User: Which surface of the target does this minibinder cover? The target is a secretion system C-terminal sorting domain-containing protein from Ignavibacteriota, possibly just one domain of it.

Target sequence: MASKDIIPDKYALEQNYPNPFNPSTVIEFSIPENAKNVKLTIYNALGERVAEVVNGSFEPGIYKYQWNAVNFASGLYIYELRTDKFVSVKKMMLLK

Starting binder, 83 residues: SESPVIFGWGFMAENNFIVVYRDKKTGDINFLEIDVDEDLSKEEKIKKAEKEVKKHLKKEFGKEYDVKMEDEGDFLKVTATLL

Structure prediction before any mutation:
């Protein structure tokens, strides 16, 4: 899930892997400093929040989280990494 | 004779603002990242983002839009209405 042995120099949100996926994918993000309000949120193509994968405080590091979409319909989804200082979004394709 | 409306989401952080919108014809999701000065108030960041979205849509689609953003807590609801 996380590696604290590597200290990234910036916030980053990576493209999920695999993509397309069925039904599980891994989302990687980087936190370069102590951050208290980190959220990783999944939205469907209609803009509805369908999952909150991460919500909490993080030390500097590179983190990987699995999302299992077994109960969700095939289609486009977006995932958002939000902190107080930084926001990034990417899209992913669930193909069942 | 069409007045299409584009719906999107705004995600605001201290140093940037991202607008996400869906292209109804292709079904794809497009992103626009907007740098914002951390010294701007929330209201000023929203106004800058509205201007940048209007400019982006003019460049992308060749048309003038009126852009509004409403605070929904977790995100901003973005509505762009063809002028």
């Amino acid at each position: 899930m996380a590696s604290k042995d590597i200290i990234p120099d910036k916030y980053a949100l990576e493209q999920n892997y695999p993509n397309p996926f069925n039904p599980s994918t891994v989302i990687e993000f980087s936190i370069p400093e102590n951050a208290k309000n980190v959220k990783l949120t999944i939205y469907n193509a209609l803009g509805e929040r369908v999952a909150e994968v991460v919500n909490g405080s993080f030390e500097p590091g590179i983190y990987k989280y699995q999302w299992n979409a077994v109960n969700f319909a095939s289609g486009l989804y977006i995932y958002e990494l939000r902190t107080d200082k930084f926001v990034s979004v990417k899209k992913m394709m669930l193909l069942k | 004779s069409e007045s299409p409306v584009i719906f999107g989401w705004g995600f605001m952080a201290e140093n940037n603002f991202i607008v996400v919108y869906r292209d109804k014809k292709t079904g794809d999701i497009n992103f626009l990242e907007i740098d914002v000065d951390e010294d701007l108030s929330k209201e000023e960041k929203i106004k800058k983002a509205e201007k940048e979205v209007k400019k982006h849509l003019k460049k992308e689609f060749g048309k003038e839009y009126d852009v509004k953003m409403e605070d929904e807590g977790d995100f901003l609801k973005v509505t762009a209405t063809l002028l």

Model: The site spans several β-strands, mostly near the target's C-terminus, and their adjoining loops. It mixes hydrophobic side chains with charged and polar ones. All structures and outcomes here are computed predictions rather than measurements, and real binding may differ.

User: What does Glu14Lys+Phe31Leu+Asp74Ser do to the starting binder?

Model: Binder Glu14 and Asp74 lie in loops, and Phe31 in the third strand. The start has no reliable placement on the target, so their contacts are unknown. This variant is expected to be a weaker binder. It cannot be placed either, and the effect of removing two negative charges cannot be separated from that of losing the ring.

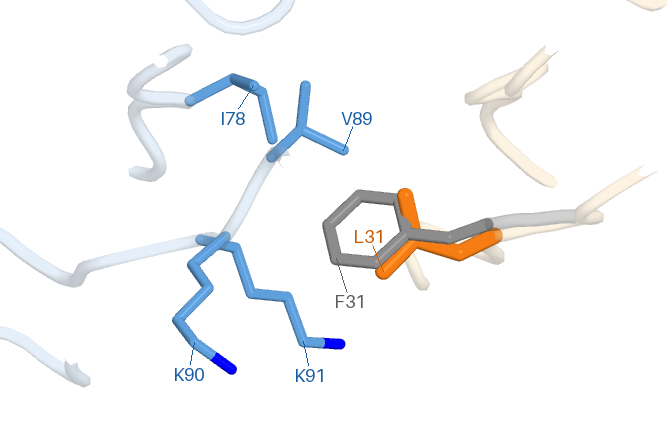
Binder change Phe31Leu is shown with target Ile78, Val89, Lys90 and Lys91, with the old side chain gray, the new one orange and target residues blue. Only one of the repeated predictions is pictured each time, with dashes for its possible hydrogen bonds; the text goes by what most predictions agree on, which may be fewer bonds.

User: And Phe31Tyr alone?

Model: This adds a hydroxyl to the same ring, whose partners are undetermined. Affinity is expected to stay about the same, and the start remains the running best. The docking is still uncertain, so no contact explains the tolerance.

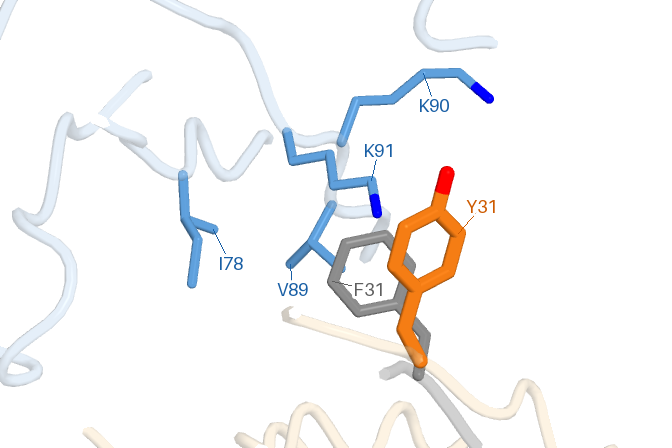
Binder change Phe31Tyr appears beside target Ile78, Val89, Lys90 and Lys91.

User: What about Trp9Phe?

Model: Trp9 sits in the binder's first strand, with no assignable contacts. The change is expected to reduce affinity. Phenylalanine is smaller and lacks the indole's hydrogen-bond donor; either might matter, but the complex is too uncertain to tell.

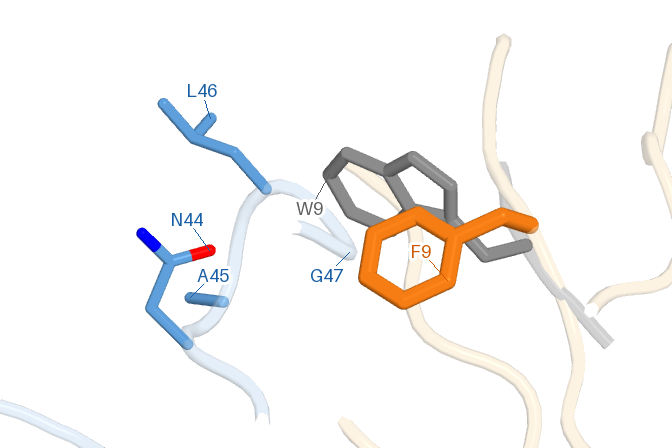
Binder change Trp9Phe is shown near target Asn44 through Gly47, with the old binder superposed on the new pose.

User: How does Ala13Gly fare?

Model: It removes the methyl group from binder Ala13, another first-strand residue with unknown partners. The result is expected to be a weaker binder. No dependable interface emerges, though glycine's flexibility could unsettle the strand.

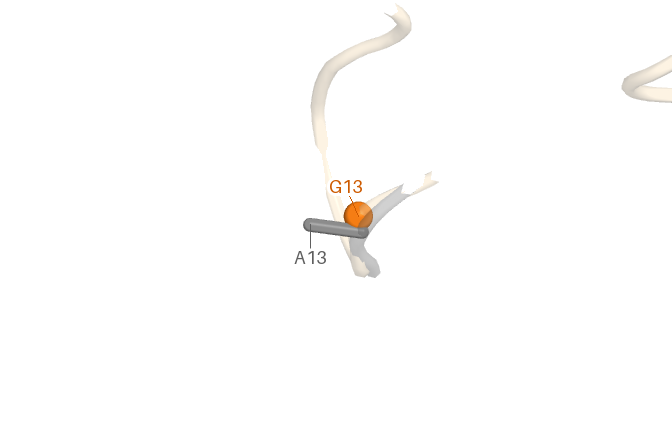
Binder change Ala13Gly is shown with the old binder superposed on the new pose and no target residue near enough to draw.

User: And Met12Tyr, next door?

Model: A flexible first-strand side chain, its contacts unresolved, becomes a rigid aromatic one. This is expected to reduce affinity. The binder's position stays unclear, and so does the cause.

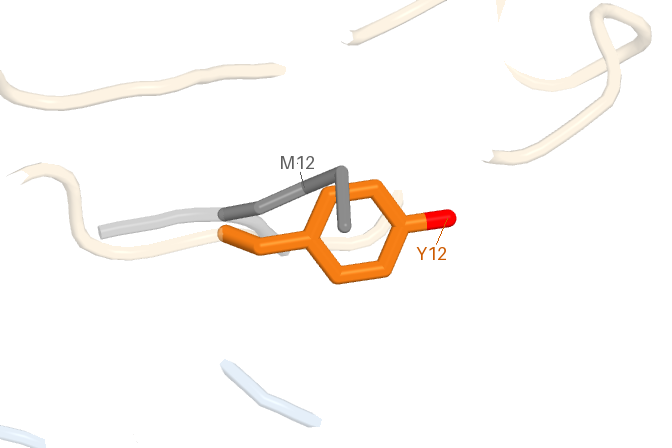
Binder change Met12Tyr appears with the old binder overlaid on the new pose and no target residue within drawing range.

User: What happens with Trp9Thr+Phe11Arg+Glu14Tyr?

Model: The binder loses two first-strand aromatics and a loop acid, none with established partners. It is expected to be a weaker binder than the start and still lacks a trustworthy placement. A cost from losing Trp9 would agree with Trp9Phe, but any of these changes could contribute.

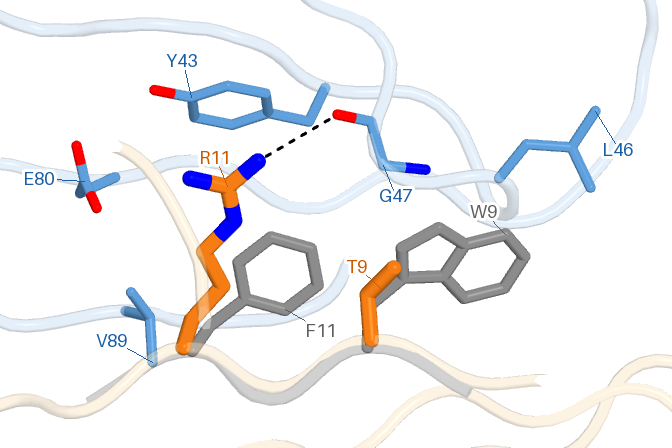
Binder changes Trp9Thr+Phe11Arg are shown with target Tyr43, Leu46, Gly47, Glu80 and Val89, the old binder overlaid on the new pose.

User: What if the only change is Glu14Asp?

Model: That loop residue, its contacts unknown, keeps its charge and shortens by one methylene. Expected affinity is essentially unchanged, and the change is not kept. With the docking unsettled, this says little about what the position prefers.

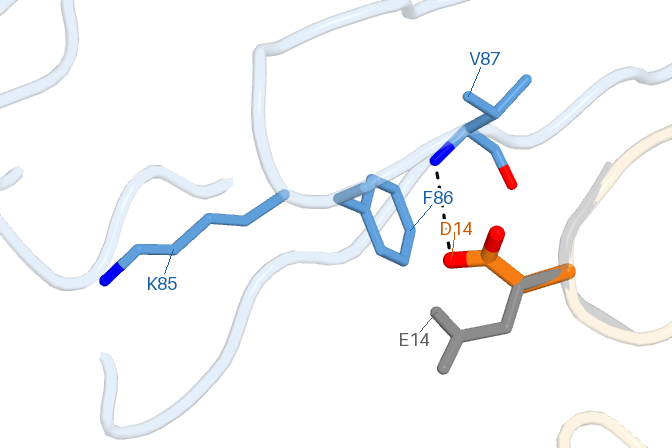
Binder change Glu14Asp appears with target Lys85, Phe86 and Val87, the old binder superposed on the new pose.

User: How about Phe11Val?

Model: Binder Phe11, with no defined partners, gives way to a smaller hydrophobic residue. The variant is expected to be a weaker binder, even though valine generally suits strands. There is no reliable interface to explain why.

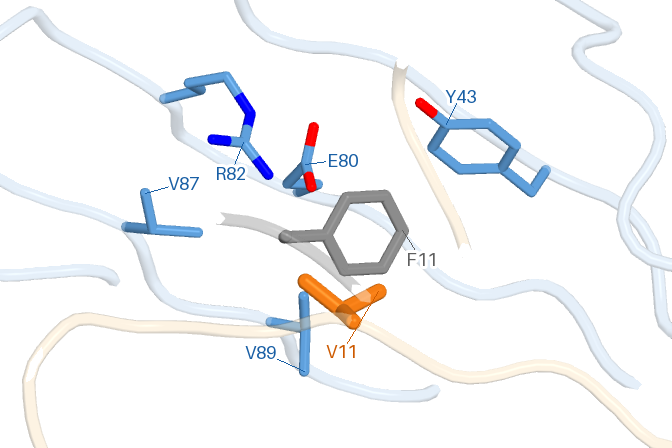
Binder change Phe11Val is shown among target Tyr43, Glu80, Arg82, Val87 and Val89.

User: And Asn16Tyr?

Model: Asn16 is a small polar residue in the binder's second strand, also without assignable contacts. Tyrosine there is expected to reduce affinity. Added bulk or loss of the amide might be responsible, but the placement is too doubtful to distinguish them.

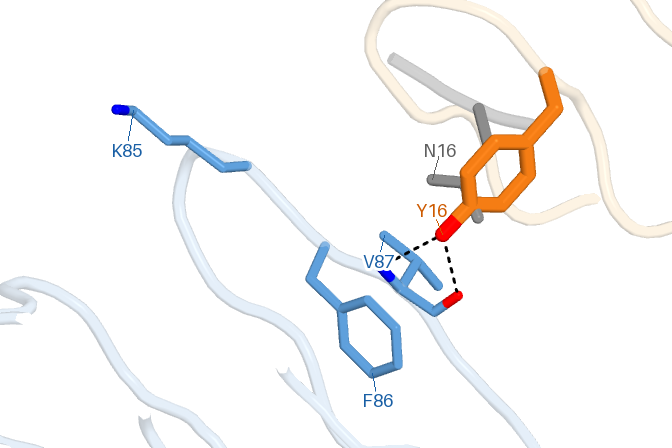
Binder change Asn16Tyr appears beside target Lys85, Phe86 and Val87.

User: What does Phe11Ser+Ile18Val+Phe75Lys do?

Model: It replaces hydrophobic residues in the binder's first strand, second strand and a loop, respectively, all with unknown contacts. This variant is expected to be a much stronger binder and becomes the running best, carrying all three changes forward.

The binder now has a well-defined position. Its Ser11 hydrogen-bonds to target Glu80 and Arg82, and its Val18 rests against target Val87 and Val89, while binder Lys75 makes no persistent contact. A small hydroxyl plausibly suits that charged pair better than a phenyl ring, which would also fit valine's failure to help at position 11. Still, no change is isolated, so the credit belongs to the set.

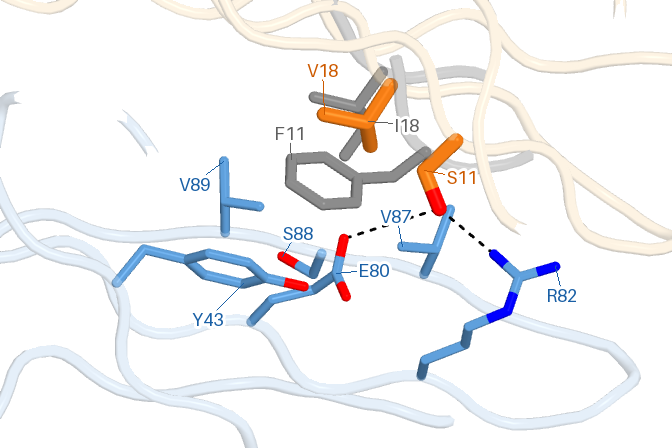
Binder changes Phe11Ser+Ile18Val are shown with target Tyr43, Glu80, Arg82, Val87, Ser88 and Val89.

User: From there, what about Ala13Glu+Asn16Glu+Glu33Ser?

Model: Binder Ala13 nestles against target Lys85, Phe86 and Val87. Binder Asn16 touches that Phe86 and hydrogen-bonds to the Val87 backbone, while Glu33, in the binder's third strand, hydrogen-bonds to target Ser88. Together the changes are expected to reduce affinity sharply. The binder loses its defined placement. Glutamate may crowd position 13 and cannot donate a hydrogen bond as asparagine can at 16, though the individual costs are unknown.

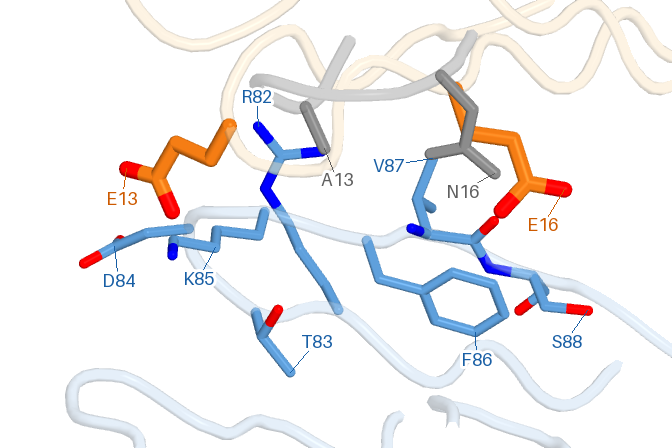
Binder changes Ala13Glu+Asn16Glu appear with target Arg82 through Ser88, the variant superposed on the earlier design's pose.

User: And Glu33Tyr by itself?

Model: This replaces the binder glutamate that hydrogen-bonds to target Ser88. It is expected to enhance affinity and joins the running best. Tyr33 lies against target Ser88 and hydrogen-bonds to the backbone of target Val89, so it probably helps by covering more of the strand while still offering a polar group. Elsewhere, binder Asn15 gains a hydrogen bond to the target's Lys85 backbone and binder Phe31 meets target Ile78, while binder Asn16 loses contact with target Phe86.

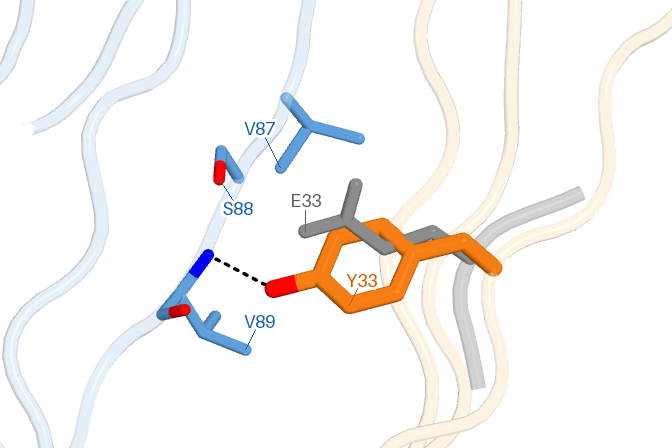
Binder change Glu33Tyr is shown alongside target Val87, Ser88 and Val89.

User: What is the effect of Asn15Asp?

Model: Binder Asn15, in a loop, leans on target Lys85 and hydrogen-bonds to its backbone through both main chain and side chain. The aspartate variant is expected to be a weaker binder. The packing and main-chain bond survive, but the side-chain bond disappears. The likely reason is that aspartate, despite its similar shape, has no amide hydrogen to offer a backbone carbonyl.

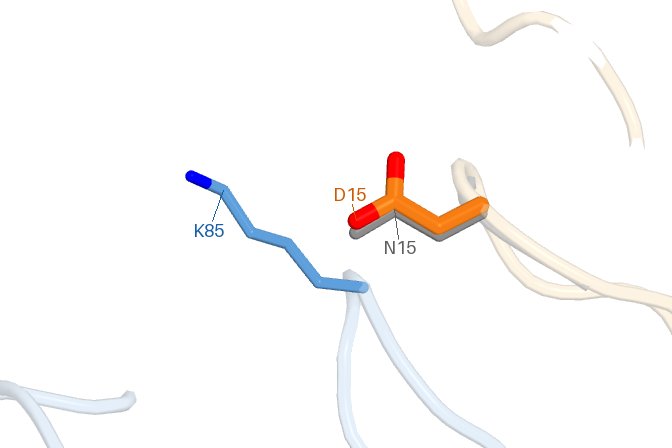
Binder change Asn15Asp appears next to target Lys85.

User: How does Asn16Leu compare with the running best?

Model: Binder Asn16 hydrogen-bonds to the backbone of target Val87. Substituting leucine is expected to reduce affinity. Leu16 touches target Phe86 but cannot make that bond. Binder Asn15 also loses its hydrogen bonds to target Lys85, and target Arg82 bonds to the backbone of binder Asp74 while releasing binder Ser11. Hydrophobic contact seems a poor substitute for this polar network, consistent with the tyrosine and glutamate variants at position 16.

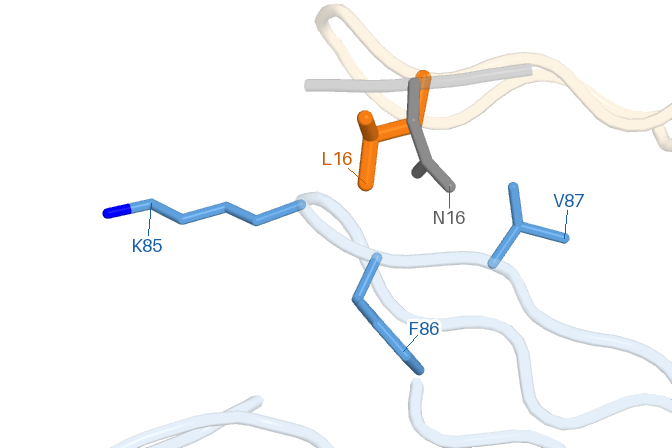
Binder change Asn16Leu is shown with target Lys85, Phe86 and Val87.

User: What does Ala13Gly do in this background?

Model: Here binder Ala13 is tucked against target Lys85, Phe86 and Val87. With glycine, the design is expected to be a far weaker binder. Gly13 only grazes those residues and target Asp84. Binder Asn15 loses its side-chain bond to target Lys85, and binder Tyr33 its packing against target Ser88, although binder Ser11 gains contact with target Val87. The methyl probably fills a small space and steadies the strand, helping other contacts hold.

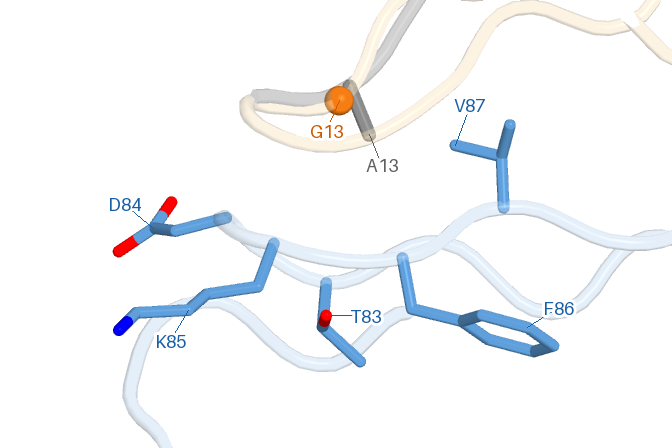
Binder change Ala13Gly appears with target Thr83 through Val87.

User: And Gly8Leu?

Model: Gly8, in the binder's first strand, has no lasting contact with the target. Leucine is expected to enhance affinity, making this variant the running best. Leu8 merely brushes target Ala45, Leu46 and Gly47. Binder Trp9 gains a hydrogen bond to target Glu80, while binder Ser11 gains contact with target Val87 and loses its bond to target Arg82. Leucine's own light contacts hardly explain the result; it may act by stiffening the strand and positioning its neighbours.

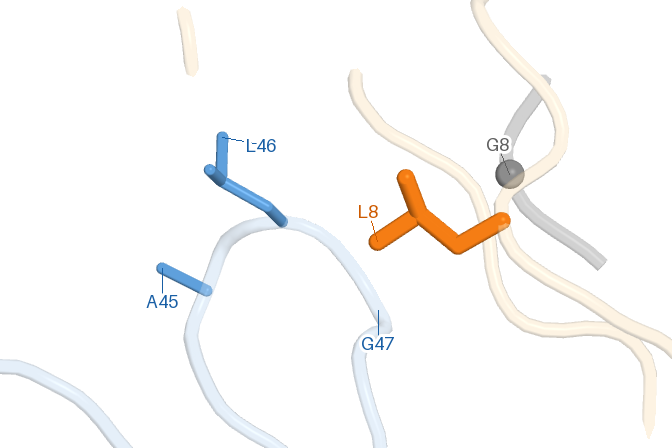
Binder change Gly8Leu is shown near target Ala45, Leu46 and Gly47.

User: Which design is best overall?

Model: The one carrying Gly8Leu+Phe11Ser+Ile18Val+Glu33Tyr+Phe75Lys. It is expected to be a much stronger binder than the start, and its interface is predicted with confidence.

Its sequence: SESPVIFLWGSMAENNFVVVYRDKKTGDINFLYIDVDEDLSKEEKIKKAEKEVKKHLKKEFGKEYDVKMEDEGDKLKVTATLL

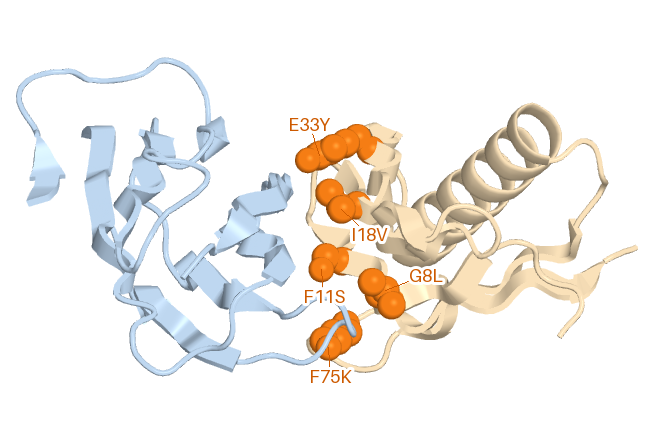
The whole final complex shows the target in pale blue and the binder in pale orange, with side chains that differ from the start as orange spheres.

User: What does this target want from a binder?

Model: The predictions favor hydrophobic cover over the target's strands. Binder Val18 and Val20 meet target Val89, while binder Trp9, Ile29 and Phe31 gather around target Ile78. At binder position 33, tyrosine is preferred to glutamate, combining packing with a backbone hydrogen bond.

Around that patch, they favor well-placed hydrogen-bond donors. Binder Trp9 and Ser11 engage target Glu80, and binder Asn15 and Asn16 bond to the target backbone at Lys85 and Val87. In the final complex, binder Arg22 and Lys75 also reach the backbone of target Ala45 and Gly47, respectively. A compact alanine suits binder position 13, and leucine is preferred to glycine at 8.

They argue against glycine at binder position 13, phenylalanine at 9, valine at 11, tyrosine at 12, and trading the amides at 15 and 16 for acidic or hydrophobic groups. The evidence against those choices at 9, 11 and 12 comes from uncertain complexes, so the clearest preference is to preserve the small methyl and the neighbouring amides that fit against target Lys85 through Val87.